Shaping a nanobody against a TRCF domain-containing protein

The starting design is a 114-residue nanobody set against a mostly helical patch on a TRCF domain-containing protein from Enterobacteriaceae. All structures and binding effects described here are computed predictions, and none has been measured.

Target sequence: PALIPEDYLPDVHARLILYKRIANAPDEEGLRELQVEMIDRFGLLPDPAKNLMRLTLLKLQAEKLGILKVDAGPQGGRIEFAADTQVDPLVG

Starting nanobody: QVQLVESGGGLVQAEGSLRLSCLVSGDIFSYAFLGWYRQAPGKQREFVARILSSGRTKYADSVRGRFTISKDNSKKTLYLQMGSLQPEDTAVYYCRLVFDDEYWGQGTQVTVSS

Numbering runs sequentially along each chain, without an antibody scheme. In CDR1, the binder's Phe33 lies against target Arg32 and Val36. In CDR2, Arg50, Leu52, Ser54 and Arg56 meet target Glu29 and Glu33. In CDR3, Val98 rests on target Gln35 and Val36, the backbones of Phe99 and Asp100 make hydrogen bonds, and Glu102 reaches target Ile39 and Leu44. The binder's Arg96, Asp100 and Asp101 form salt bridges with target Asp40, Arg54 and Lys50, respectively. Every replacement below is made in the binder and judged against the current lead, the best design so far.

Round 1. With Ile28 to Ala and Tyr31 to Gly, both in CDR1, predicted binding is improved. Position 28 has no lasting contact either way, and position 31 only grazes target Arg32 before and after, so the contacts do not explain the gain. Both replacements carry forward.

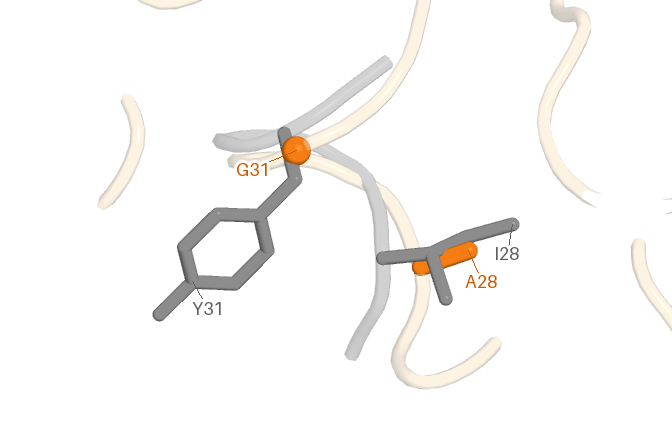
Ile28 to Ala and Tyr31 to Gly, with old side chains gray and new ones orange; target residues, blue in close-ups, are too distant to appear here. Here and below, any dashes link polar atoms that lie close in one sampled model; only those that persist from model to model count as bonds in the text.

Round 2. Phe33 to Tyr comes with Leu52 to Ser, and predicted binding is reduced. The tyrosine keeps target Arg32 and Val36 and adds Glu33. The serine hydrogen-bonds to target Glu29 but gives up leucine's packing on Glu33. Losing that nonpolar cover may be the cost, though the pair cannot be separated.

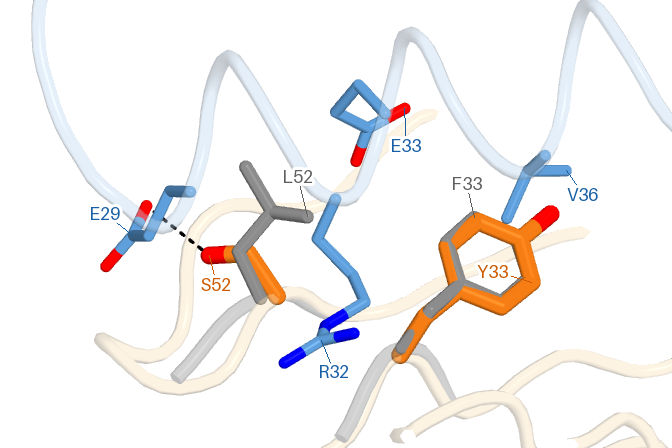
Phe33 to Tyr and Leu52 to Ser beside target Glu29, Arg32, Glu33 and Val36.

Round 3. After Arg50 to Gly and Leu52 to Ile, predicted binding is sharply reduced, and no reliable binding arrangement emerges. Glycine cannot make arginine's salt bridge to target Glu33, while isoleucine reshapes the side chain that lay over Glu29 and Glu33. Either could contribute.

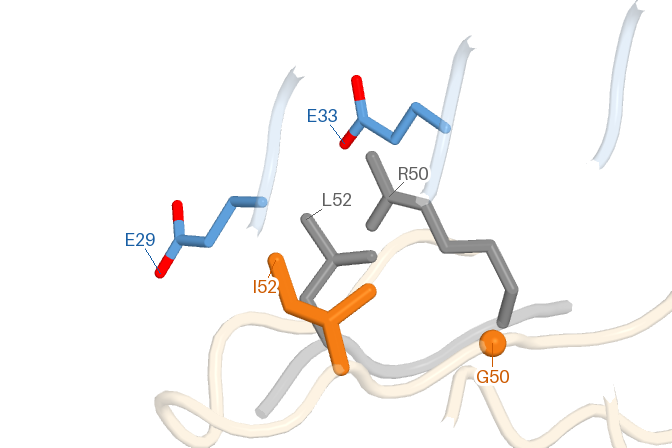
Arg50 to Gly and Leu52 to Ile with target Glu29 and Glu33.

Round 4. For Val98 to Trp, predicted binding is reduced. Valine sits against target Gln35 and Val36, whereas tryptophan meets target Pro26 with the nanobody docked differently. The large ring probably does not fit the original site.

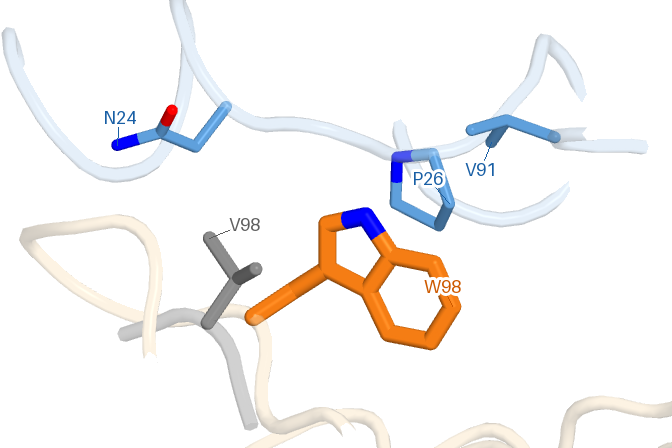
Val98 to Trp with target Asn24, Pro26 and Val91, the old binder laid onto the new pose.

Round 5. Arg96 to Thr and Asp101 to Asn leave predicted binding greatly reduced. The neutral side chains cannot form the salt bridges to target Asp40 and Lys50, a plausible reason why the complex can no longer be modelled with confidence.

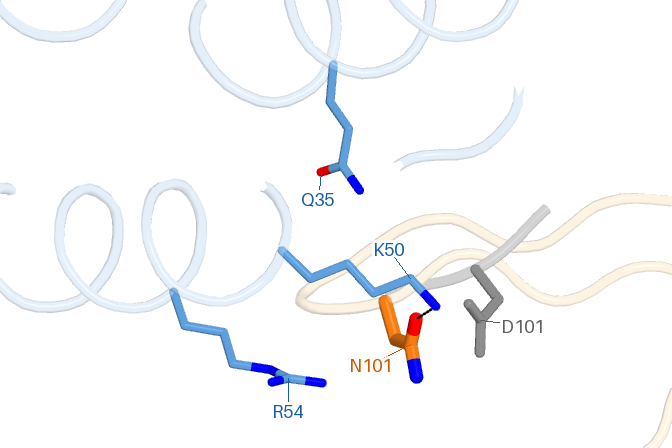
Asp101 to Asn near target Gln35, Lys50 and Arg54.

Round 6. When Val98 to Ala joins Phe99 to Arg, predicted binding is strongly reduced. The nanobody shifts: alanine meets target Ile39 instead of Gln35 and Val36, and arginine lies near the like-charged target Arg32, without the earlier backbone bond to it. CDR2 also loses contacts with target Glu29 and Glu33. A smaller anchor, charge repulsion or both could be responsible.

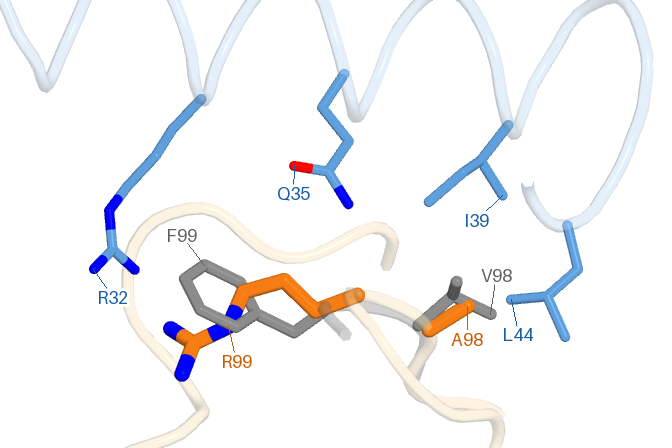
Val98 to Ala and Phe99 to Arg with target Arg32, Gln35, Ile39 and Leu44, the old binder laid onto the new pose.

Round 7. The replacements are Arg50 to Asp, Ser53 to Asn and Arg96 to Tyr, and predicted binding is heavily reduced, with no dependable pose. Ser53 only brushes target Glu29, so the arginines are likelier causes. Aspartate would face target Glu33 with the same charge, and tyrosine offers no positive charge to target Asp40.

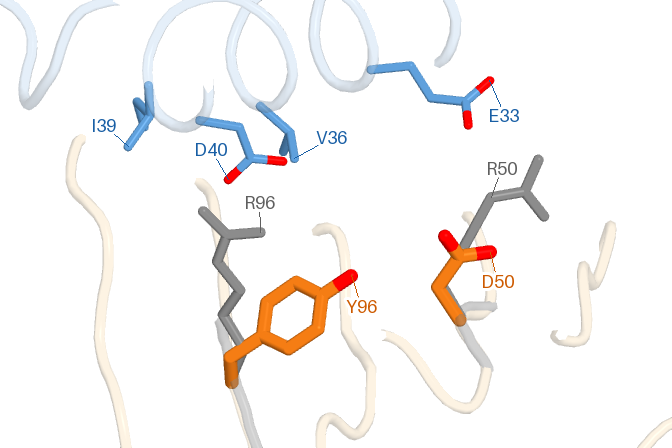
Arg50 to Asp and Arg96 to Tyr laid onto the earlier pose, near target Glu33, Val36, Ile39 and Asp40.

Round 8. Val98 to Ile adds one methylene group, and predicted binding is sharply reduced. Isoleucine retains target Gln35 and Val36 and also reaches Ile39, while the binder's Asp100 loses its backbone hydrogen bond to Gln35. These small differences hardly explain so large a drop, though extra bulk may crowd the loop.

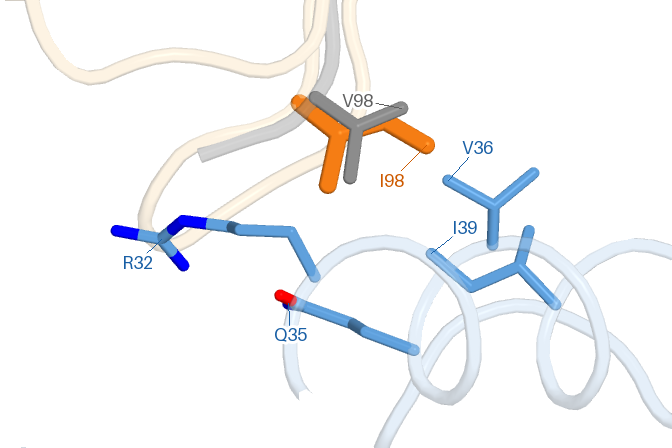
Val98 to Ile among target Arg32, Gln35, Val36 and Ile39.

Round 9. With Phe33 to Asn, Ser53 to Thr and Asp100 to Ser, predicted binding is greatly reduced and the nanobody's placement becomes uncertain. The ring over target Arg32 and Val36 is gone, as is the charge that paired with target Arg54. Either loss could matter more than the change at the lightly engaged position 53.

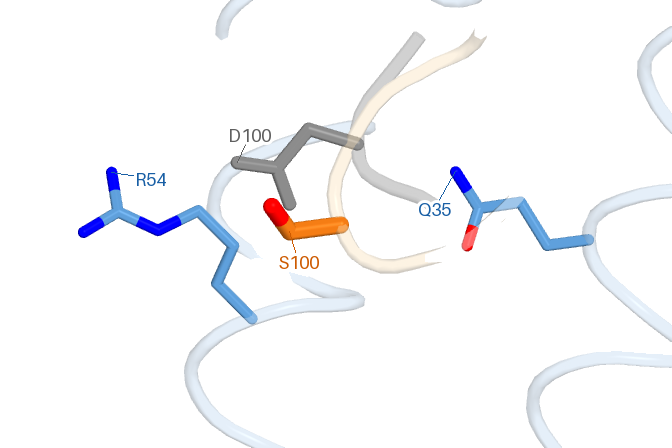
Asp100 to Ser near target Gln35 and Arg54.

Round 10. On its own, Arg96 to His leaves predicted binding strongly reduced, with no trustworthy pose. Histidine is shorter and mostly uncharged at neutral pH, making it a poor partner for target Asp40. This isolates Arg96 as important, and its loss could account for rounds 5 and 7.

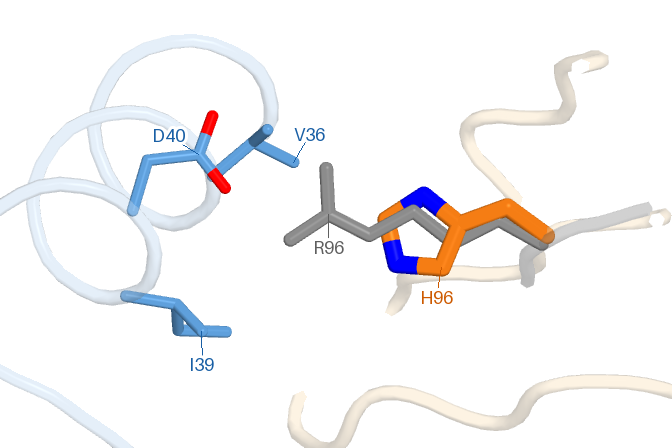
Arg96 to His laid onto the earlier pose, near target Val36, Ile39 and Asp40.

Round 11. For Phe99 to Arg alone, predicted binding is essentially unchanged. Like phenylalanine, arginine leans on target Arg32 and makes backbone hydrogen bonds to Arg32 and Gln35, although the binder's Asp100 loses its bond to Gln35. The backbone seems to do the work at 99, which points to Val98 to Ala, alone or in combination, in round 6. The current lead keeps Phe99.

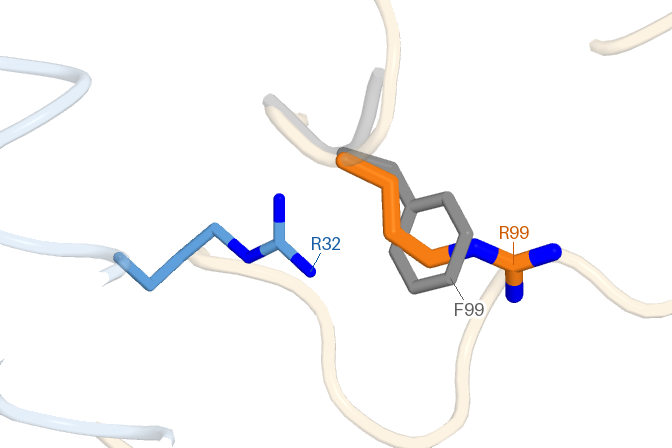
Phe99 to Arg beside target Arg32.

Round 12. Predicted binding is greatly reduced by Val98 to Gln, and no convincing complex forms. A longer, polar side chain replaces the one nestled against target Gln35 and Val36. Together with the other variants at 98, this suggests a site closely matched to valine's size and shape.

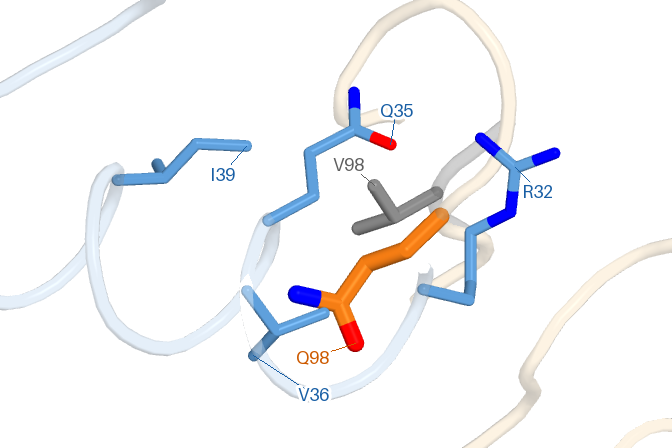
Val98 to Gln laid onto the earlier pose, among target Arg32, Gln35, Val36 and Ile39.

Round 13. Ser53 to Lys, Arg96 to Lys and Asp101 to Gln together leave predicted binding heavily reduced. The nanobody docks differently, with its Lys53 forming a salt bridge to target Glu37 and a backbone bond to Glu33. Its Lys96 has no lasting partner and its Gln101 merely skims target Asn24. The new contacts apparently cannot compensate for the bridges lost to target Asp40 and Lys50.

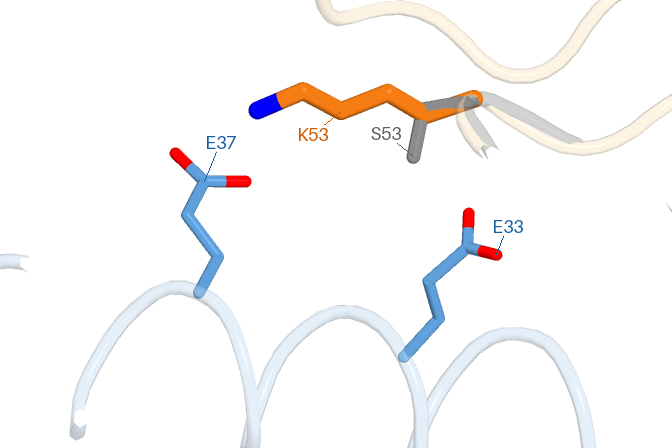
Ser53 to Lys with target Glu33 and Glu37, the old binder laid onto the new pose.

Round 14. With Phe99 to Gly, predicted binding is improved. Glycine gives up packing on target Arg32 but keeps the backbone bonds to Arg32 and Gln35. The binder's Asp100 trades its links to target Gln35 and Arg54 for a salt bridge with Arg32. Removing the ring may give the loop room or flexibility to make that pairing. Gly99 enters the current lead.

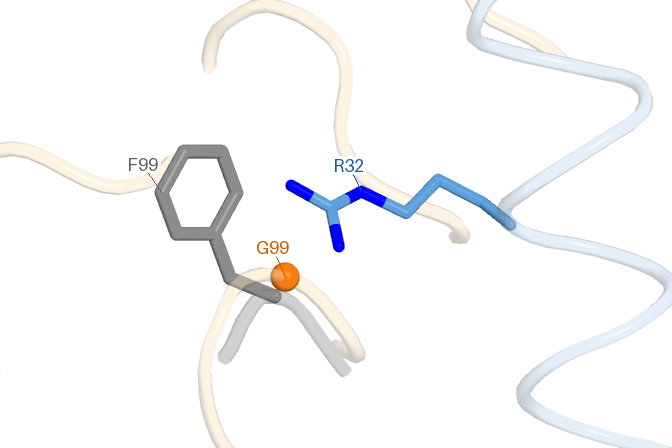
Phe99 to Gly beside target Arg32.

Round 15. Gly31 to Tyr accompanies Asp100 to Glu, and predicted binding is reduced. The tyrosine rests on target Glu28 and hydrogen-bonds to Lys64, while the longer acid leaves target Arg32 for Arg54 and a backbone bond to Gln35. The binder's Arg56 also loses its bridge to target Glu29. The lost pairings may outweigh the new contacts, but neither replacement is isolated.

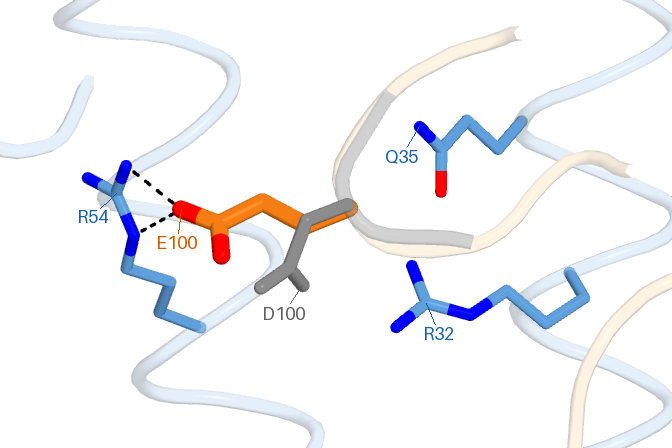
Asp100 to Glu with target Arg32, Gln35 and Arg54.

Round 16. After Phe33 to Tyr, Arg56 to Lys and Glu102 to Gln, predicted binding is improved. Tyrosine adds packing on target Glu33 to that on Val36, and lysine preserves the bridge to target Glu29. Glutamine still lies on target Ile39 and Leu44, but sheds a negative charge that started out near Asp40. Credit cannot be divided, although the result casts suspicion on Leu52 to Ser in round 2. All three carry forward.

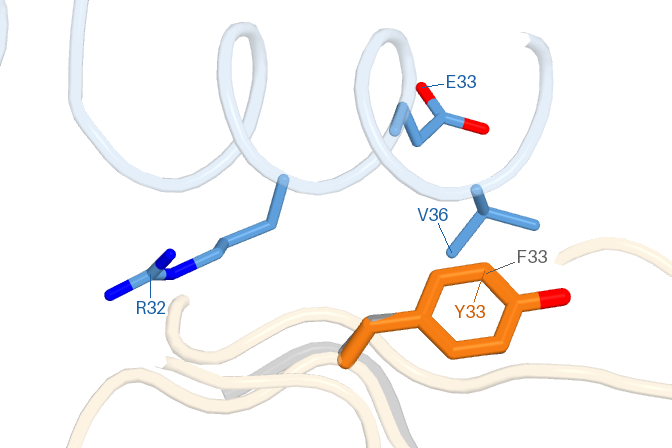
Phe33 to Tyr with target Arg32, Glu33 and Val36.

Round 17. Combining Tyr33 to Ser with Ser54 to His leaves predicted binding sharply reduced and the pose unresolved. Serine is too small to cover target Glu33 and Val36, and the bulkier histidine may disrupt the hydrogen bonds Ser54 made to target Glu29.

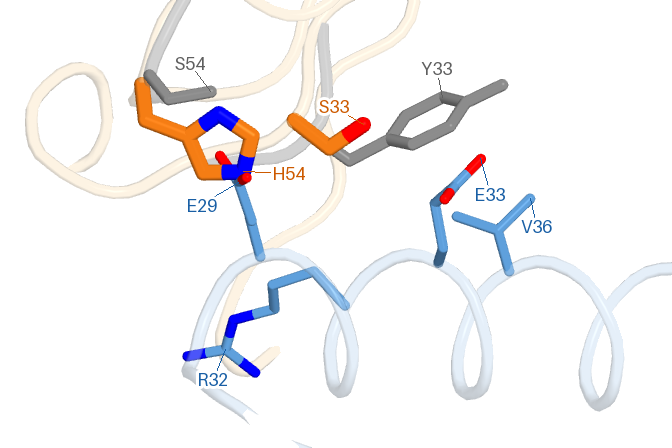
Tyr33 to Ser and Ser54 to His laid onto the earlier pose, near target Glu29, Arg32, Glu33 and Val36.

The best design is the lead from round 16, carrying Ala28, Gly31, Tyr33, Lys56, Gly99 and Gln102. Its predicted binding is greatly improved over the start, and its interface is modelled with confidence.

Final nanobody: QVQLVESGGGLVQAEGSLRLSCLVSGDAFSGAYLGWYRQAPGKQREFVARILSSGKTKYADSVRGRFTISKDNSKKTLYLQMGSLQPEDTAVYYCRLVGDDQYWGQGTQVTVSS

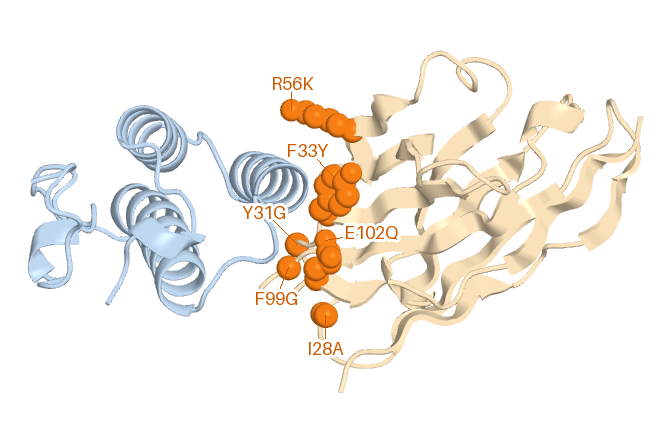
The final complex, with the target pale blue, the binder pale orange and side chains that differ from the start as orange spheres.

The predictions favor a binder that matches this target's charges around a snug nonpolar contact. The clearest preferences are Arg96 opposite target Asp40 and Val98 against target Gln35 and Val36. Glycine is favored at 99, where the backbone supplies the hydrogen bonds, with the binder's Asp100 pairing with target Arg32.

Evidence elsewhere comes from combined replacements. It favors Arg50 and Leu52 over target Glu33, small hydroxyl side chains at 53 and 54 and a positive one at 56 around target Glu29, and Asp101 opposite target Lys50. An aromatic ring at 33, a neutral glutamine at 102 and small residues at 28 and 31 complete the preferred design. The changes to avoid are removing or reversing the charges at 50, 96 and 101, stripping the ring from 33, and resizing the valine at 98, even when doing so adds a contact.